Target, protein ninG: MPKRSTEIKKLDQALSQYVRLSNADVNGNVSCFTCQKKVDWKYECDCGHFQSRAKYSTRWLYDPDNGLTNVQPQCKHCNLTNGGQQWLFGKRLDAVYGEGTAMKILQISNTTRKFSTQEIIELRKEYVQKFNDLRT

Starting antibody Fv: VH: EVQLVESGGGLVQPKGSLKLSCAASGFTFSNDEMNWVRQAPGKGLEWVARIRNKAKSYVTYYADSVKDRFTISRDDSQSMLYLQMNNLKTEDTAMYYCVRGEFIYWGQGTSVTVSS VL: DIQMTQSPASLSASVGETVTITCRASGNVDDELAWFQQKQGKSPQLLVYNIFMLADGVPSRFSGSGSGTQYSLKINSLQPEDFGSYYCQHDSLRSTTFGGGTKLEIK

Modelled complex:
């Protein structure tokens, strides 16, 4: 069985790659979720988290079709400024997906979700494939 | 379907000049960043230059070994990438590859030999 | 610029063996580390990007690993089509750096 901590790291990276590129325009520019500045998806952008990565119930929560996303593209400056940007992140979630979105994600983050190592592997494979499909 | 076809290589004397071309097809060239990578005979890969797309103001970057001697440029209307090489040195002898920004698509290369 | 020191420079192995090629970075690669395969007379092909991710169409016998300044490409159950040269790569906005290469020859 692959080491769980290694597979968590791989999934974090695969999700980050997909979230940044899937939100980029055809020129590779993405709007920072919190400050809305256009930045390069690869060189100038991180995958920012609303609720802490320590909270596994939301760590990989990215379901934009249902308005439940704990992760969004952020420029490196906004991602480094945690206190003020977390508040703005929540306001942006409500603005983009509807009132109450940030609260719903916070409530999910206060629940416990235990992923098996196999579940993490399958999620990682899913995001790797999604990212590869975008690069065609 | 994606194709990158380099041309313009040849034999040139030291301190001479040469301009390489790369014809791109099968994708929207103007959306992509482009690179040149070279490989001296029997040696490894060496990145040479990058040009960004229009949205990034066509900003260019160069390896230190070619800075101020080589100029990367593009013509989006013709889907062409160029490398103007001036003041050539024997160490510039290499196969030169045209490379699409994500390094997935490479041309076949064009050979440049700098020899006195 | 980040320097990439690749080892070994050459390697001989038999079909069916498992081989590992390593690459040491002079500084933080910010997860922008890739591996390329180049067969003689051909252009390089991307195998692995972002340390772990297999490029589309690459067989699962290839795997990337590493963290910090140490990175590896592993080829399980070596096949005849796997011989050639391998290069690690670090990519950044201002530059791209390749390792010196590893020539993999079939014994």

The site spans a helical face of ninG (Lys10, Gln13, Ala14, Gln17 and residues from Arg124 to Arg135) and a neighbouring patch of loops and short strands (Val26 to Asn29 and Asp40 to Glu44). Antibody residues carry the prefix H: for the heavy chain or L: for the light chain, and unprefixed residues belong to the target. Numbering is sequential along each chain and follows no antibody scheme.

All structures and binding outcomes here are computational predictions, with no experimental measurements behind them. Each candidate is made from and compared with the parent sequence, meaning the best design up to that point.

## Candidate 1

L:Arg94 to Lys, in CDR-L3, ranks about level with the parent sequence. Neither side chain makes a steady contact with the target, and both are positively charged, so there is little for the interface to register. L:Arg94 is retained.

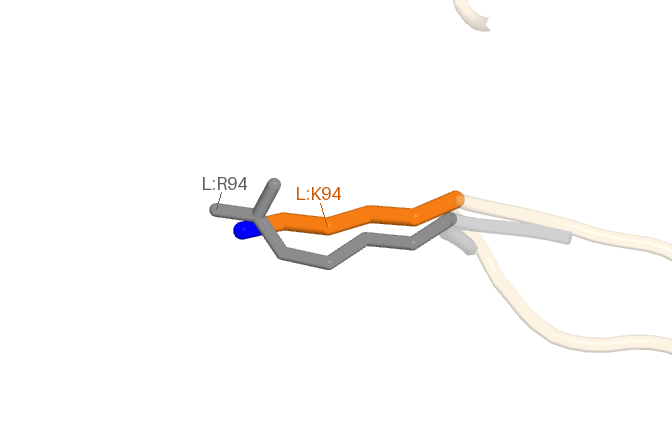
L:Arg94 to Lys, with no target residue near enough to draw; close-ups show the old side chain in gray, the new one in orange and target residues in blue. Dashes in these pictures mark polar contacts in a single prediction; the text goes by what most predictions agree on, which may be fewer bonds.

## Candidate 2

H:Arg52 to Tyr, in CDR-H2, ranks worse. The arginine forms a salt bridge with Asp40, whereas the neutral tyrosine only grazes Tyr43. Nearby, H:Lys56 trades its hydrogen bond to the Asn27 backbone for one to Asn29. Losing a positive partner for Asp40 is the likeliest cost, and the arginine stays.

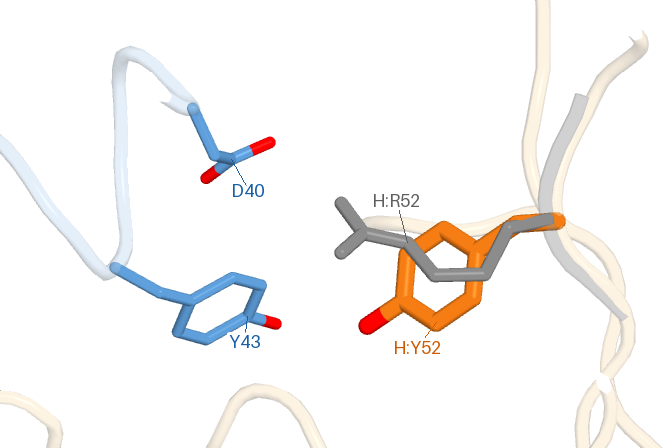
H:Arg52 to Tyr, shown with Asp40 and Tyr43.

## Candidate 3

With L:Asp31 to Glu in CDR-L1, the design ranks better. The aspartate hydrogen-bonds to Gln13, while the glutamate packs against that residue in this model. The charge is unchanged, so the extra methylene probably helps by letting the side chain lie along the target helix. This candidate becomes the parent sequence.

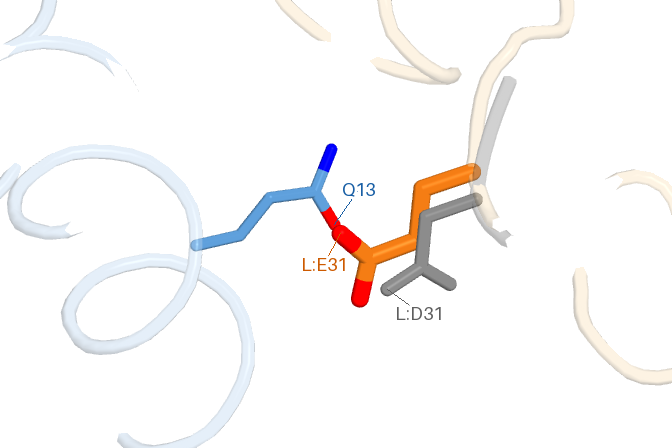
L:Asp31 to Glu beside Gln13.

## Candidate 4

L:Leu93 to Pro, in CDR-L3, ranks far worse. Both residues pack against Tyr43, and the only other contact change is a switch of the H:Lys56 hydrogen bond from the Asn27 backbone to Asn29. The contacts do not account for so large a drop. Proline may distort the loop, since it restricts the backbone and lacks an amide hydrogen. The leucine is kept.

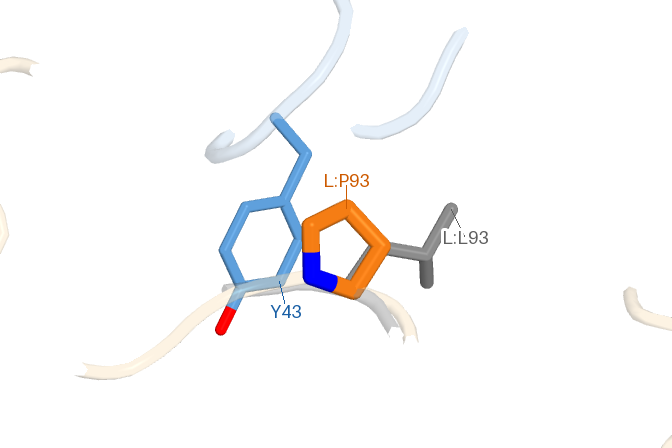
L:Leu93 to Pro, with Tyr43 drawn.

## Candidate 5

Two substitutions in CDR-L2, L:Leu54 to Tyr and L:Asp56 to Gly, together rank worse. Position 54 hydrogen-bonds to Asn132 through its backbone in either form, so the aromatic ring adds no contact. At position 56, glycine removes a negative charge close to Asp133 but also gives up most of the packing on Asn132. Lost packing or a looser loop could be responsible, although the two effects cannot be separated. Neither substitution is carried forward.

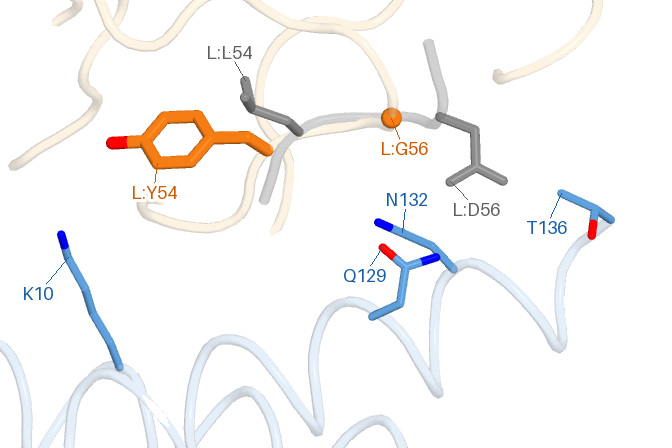
L:Leu54 to Tyr and L:Asp56 to Gly, shown with Lys10, Gln129, Asn132 and Thr136.

## Candidate 6

Combining H:Glu102 to Leu in CDR-H3 with L:Phe52 to Trp in CDR-L2 gives a design that ranks better. The glutamate makes a salt bridge and a backbone hydrogen bond with Arg135, and the leucine instead packs against Arg135 and Lys42. Lysine and arginine have long hydrocarbon stems, which can suit a nonpolar neighbour despite their charged tips.

L:Phe52 lies against Lys10, Gln13 and Arg124. The tryptophan keeps Lys10 and Arg124, reaches Val128 and hydrogen-bonds to Gln13, while adjacent L:Met53 moves from Val128 to Phe131. This comparison alone cannot divide the credit, and both substitutions enter the parent sequence.

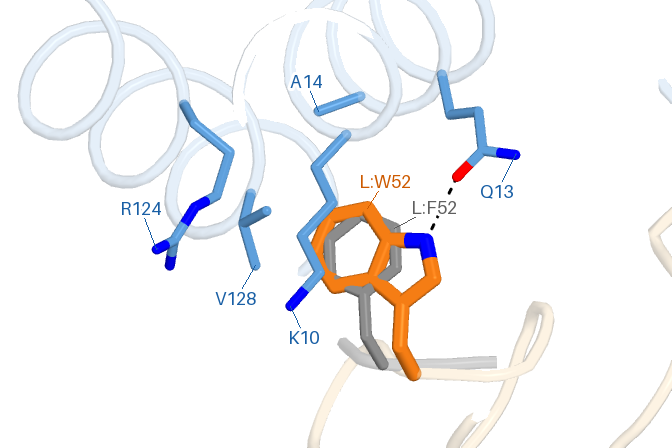
L:Phe52 to Trp among Lys10, Gln13, Ala14, Arg124 and Val128.

## Candidate 7

L:Asp56 to Glu leaves the ranking essentially unchanged. In the current model, this CDR-L2 aspartate only brushes Asn132 and Thr136, and the glutamate is similarly marginal beside Gln129 and Asn132. A longer acid at the rim apparently finds nothing more to hold, and L:Asp56 remains.

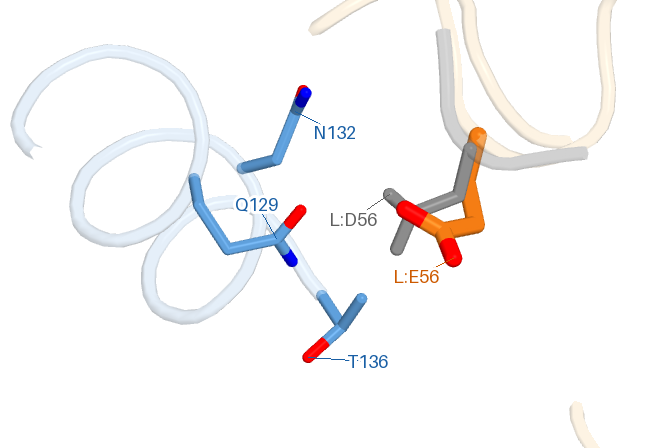
L:Asp56 to Glu near Gln129, Asn132 and Thr136.

## Candidate 8

H:Asn31 to His, in CDR-H1, ranks better. Both side chains pack on Val26, and elsewhere L:Met53 loses contact with Gln13. No new partner explains the gain, though the flat imidazole ring may cover the valine more fully than a small amide does. The histidine joins the parent sequence.

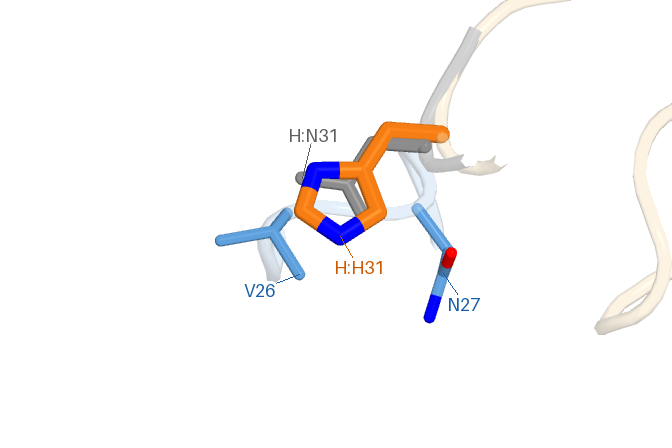
H:Asn31 to His, shown with Val26 and Asn27.

## Candidate 9

The CDR-L2 substitution L:Asn50 to Asp ranks worse. The asparagine packs against Gln17, whereas the aspartate hydrogen-bonds to it and makes a backbone hydrogen bond with Gln13. L:Asp30 also gains a salt bridge to Lys76. However, H:Leu102 and H:Ile104 both come away from Arg135, and L:Glu31 loses the hydrogen bond that it makes to Gln13 in the parent model. The added charge may shift the fit at a cost greater than the new polar contacts repay. L:Asn50 is retained.

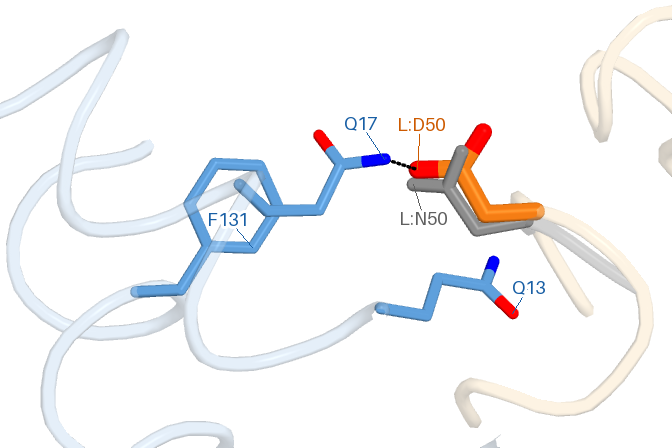
L:Asn50 to Asp, with Gln13, Gln17 and Phe131 drawn.

## Candidate 10

When CDR-L3 carries L:Asp91 to Tyr, the design ranks far worse. The aspartate forms a salt bridge with Lys42 and both hydrogen-bonds to and packs against Tyr43. The tyrosine merely packs on Lys42, while H:Leu102 and L:Glu32 lose their packing there. A bulky neutral ring probably removes the charge pairing and crowds out its neighbours as well. The parent sequence keeps the aspartate.

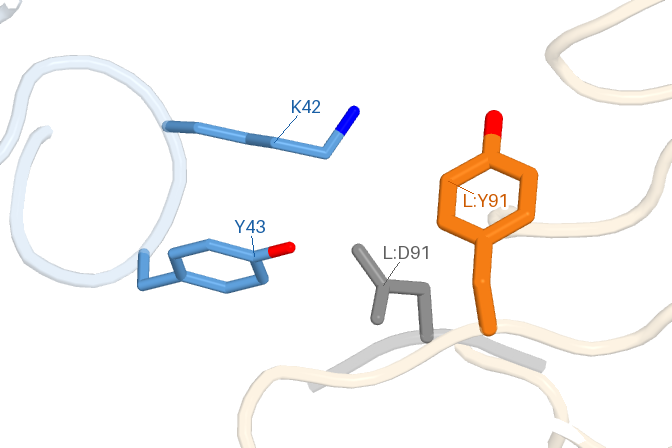
L:Asp91 to Tyr beside Lys42 and Tyr43.

## Candidate 11

L:Trp52 to Phe, a return to the starting residue, ranks about the same as the parent sequence. Phenylalanine preserves the packing on Lys10, Arg124 and Val128, and rests against Gln13 where tryptophan forms a hydrogen bond. Either aromatic ring appears sufficient, which suggests that H:Leu102 supplies most of the gain in candidate 6. The tryptophan stays.

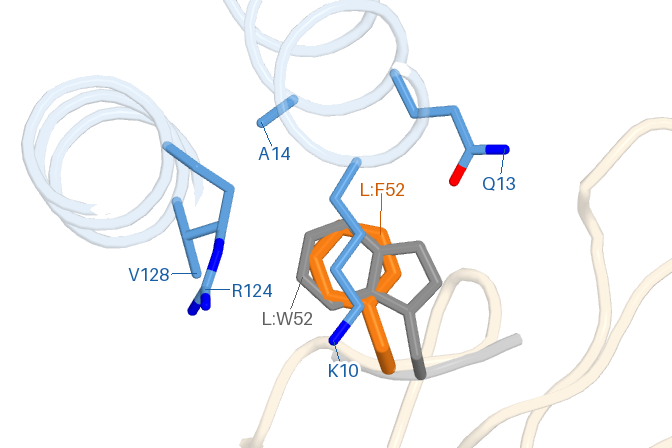
L:Trp52 to Phe among Lys10, Gln13, Ala14, Arg124 and Val128.

## Candidate 12

H:Lys56 to Asn in CDR-H2, paired with L:Trp52 to Arg in CDR-L2, ranks far worse. The complex cannot be modelled with confidence, so the new contacts are unknown. In the parent sequence, the lysine packs on Asp40, forms a salt bridge with it and hydrogen-bonds to the Asn27 backbone. Asparagine is shorter and uncharged, while an arginine replacing the tryptophan would bring positive charge toward Lys10 and Arg124. Either could be harmful, and neither is adopted.

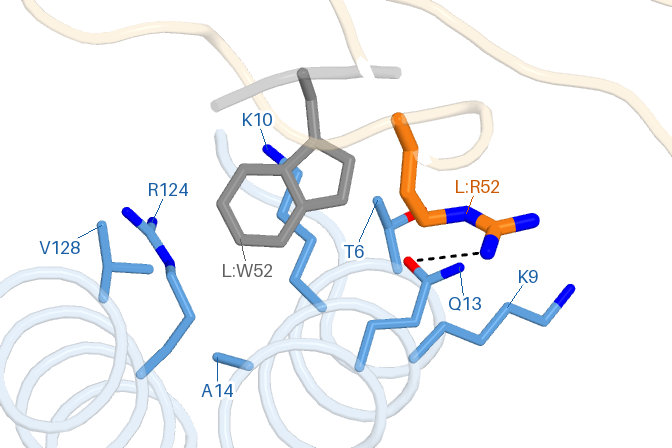
L:Trp52 to Arg, shown with Thr6, Lys9, Lys10, Gln13, Ala14, Arg124 and Val128.

## Candidate 13

H:Ile104 to Phe, in CDR-H3, ranks worse. Both residues pack on Arg135, but with phenylalanine present, framework residue L:Tyr49 loses its packing on that arginine and L:Met53 leaves Phe131. H:Arg100 also comes close to Arg135, bringing like charges together. The larger ring seems to disturb this cluster more than a new contact between H:Leu102 and Trp41 can offset. The isoleucine is kept.

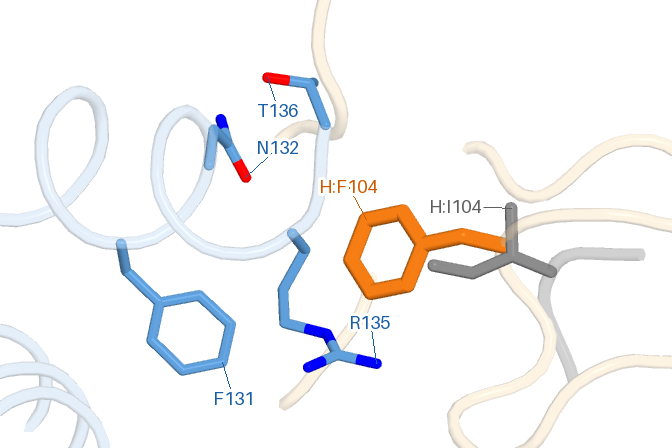
H:Ile104 to Phe, with Phe131, Asn132, Arg135 and Thr136 drawn.

## Candidate 14

The design with L:Glu31 to Asn in CDR-L1 ranks worse. In the parent model the glutamate both hydrogen-bonds to Gln13 and packs against it, and asparagine keeps only the hydrogen bond. H:Leu102 also loses contact with Lys42. Glutamate outranks both aspartate and asparagine here, so reach is the likely common factor, though charge may contribute. L:Glu31 remains.

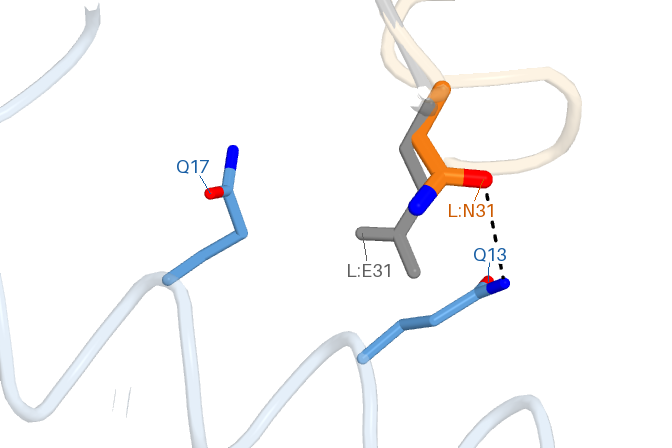
L:Glu31 to Asn near Gln13 and Gln17.

## Final design

The best design overall is candidate 8: VH: EVQLVESGGGLVQPKGSLKLSCAASGFTFSHDEMNWVRQAPGKGLEWVARIRNKAKSYVTYYADSVKDRFTISRDDSQSMLYLQMNNLKTEDTAMYYCVRGLFIYWGQGTSVTVSS VL: DIQMTQSPASLSASVGETVTITCRASGNVDEELAWFQQKQGKSPQLLVYNIWMLADGVPSRFSGSGSGTQYSLKINSLQPEDFGSYYCQHDSLRSTTFGGGTKLEIK

It carries H:Asn31 to His, H:Glu102 to Leu, L:Asp31 to Glu and L:Phe52 to Trp. It ranks far better than the starting Fv, and its interface is predicted with confidence.

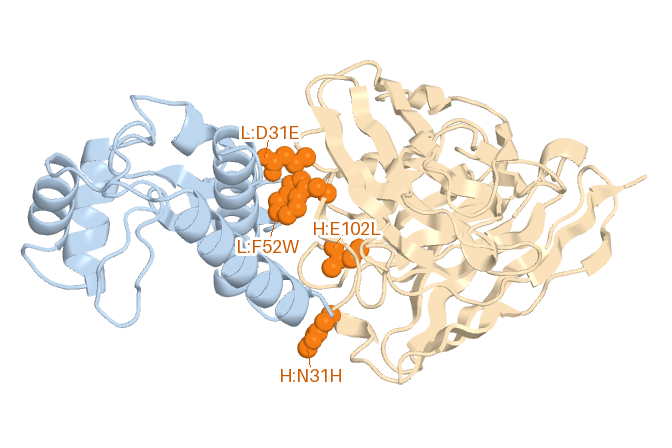
The whole final complex, with ninG in pale blue, the Fv in pale orange and side chains that differ from the start as orange spheres.

## What the target wants

On the loop and strand patch, the predictions favor complementary charges. Asp40 pairs with H:Arg52 and H:Lys56, although only the arginine is tested alone. Lys42 pairs with L:Glu32 and L:Asp91, and the small acid at L:91 also engages Tyr43. Leucine at L:93 beside Tyr43 and histidine at H:31 against Val26 complete this side.

On the helical face, the predictions favor well-fitted packing. Arg135 appears to suit aliphatic side chains at H:102 and H:104, alongside L:Tyr49. Gln13 is best served by the long acid at L:31, Gln17 by neutral asparagine at L:50, and the surface around Lys10, Arg124 and Val128 by either tryptophan or phenylalanine at L:52.

The substitutions to avoid, on these predictions, are tyrosine in place of the charges at H:52 or L:91, proline at L:93, phenylalanine at H:104, aspartate at L:50 and shorter side chains at L:31. The paired changes at L:54 and L:56, and at H:56 and L:52, are also disfavored. Conservative exchanges at L:94 and L:56 make little difference. An added hydrogen bond or salt bridge does not guarantee stronger predicted binding, particularly when neighbouring packing is lost.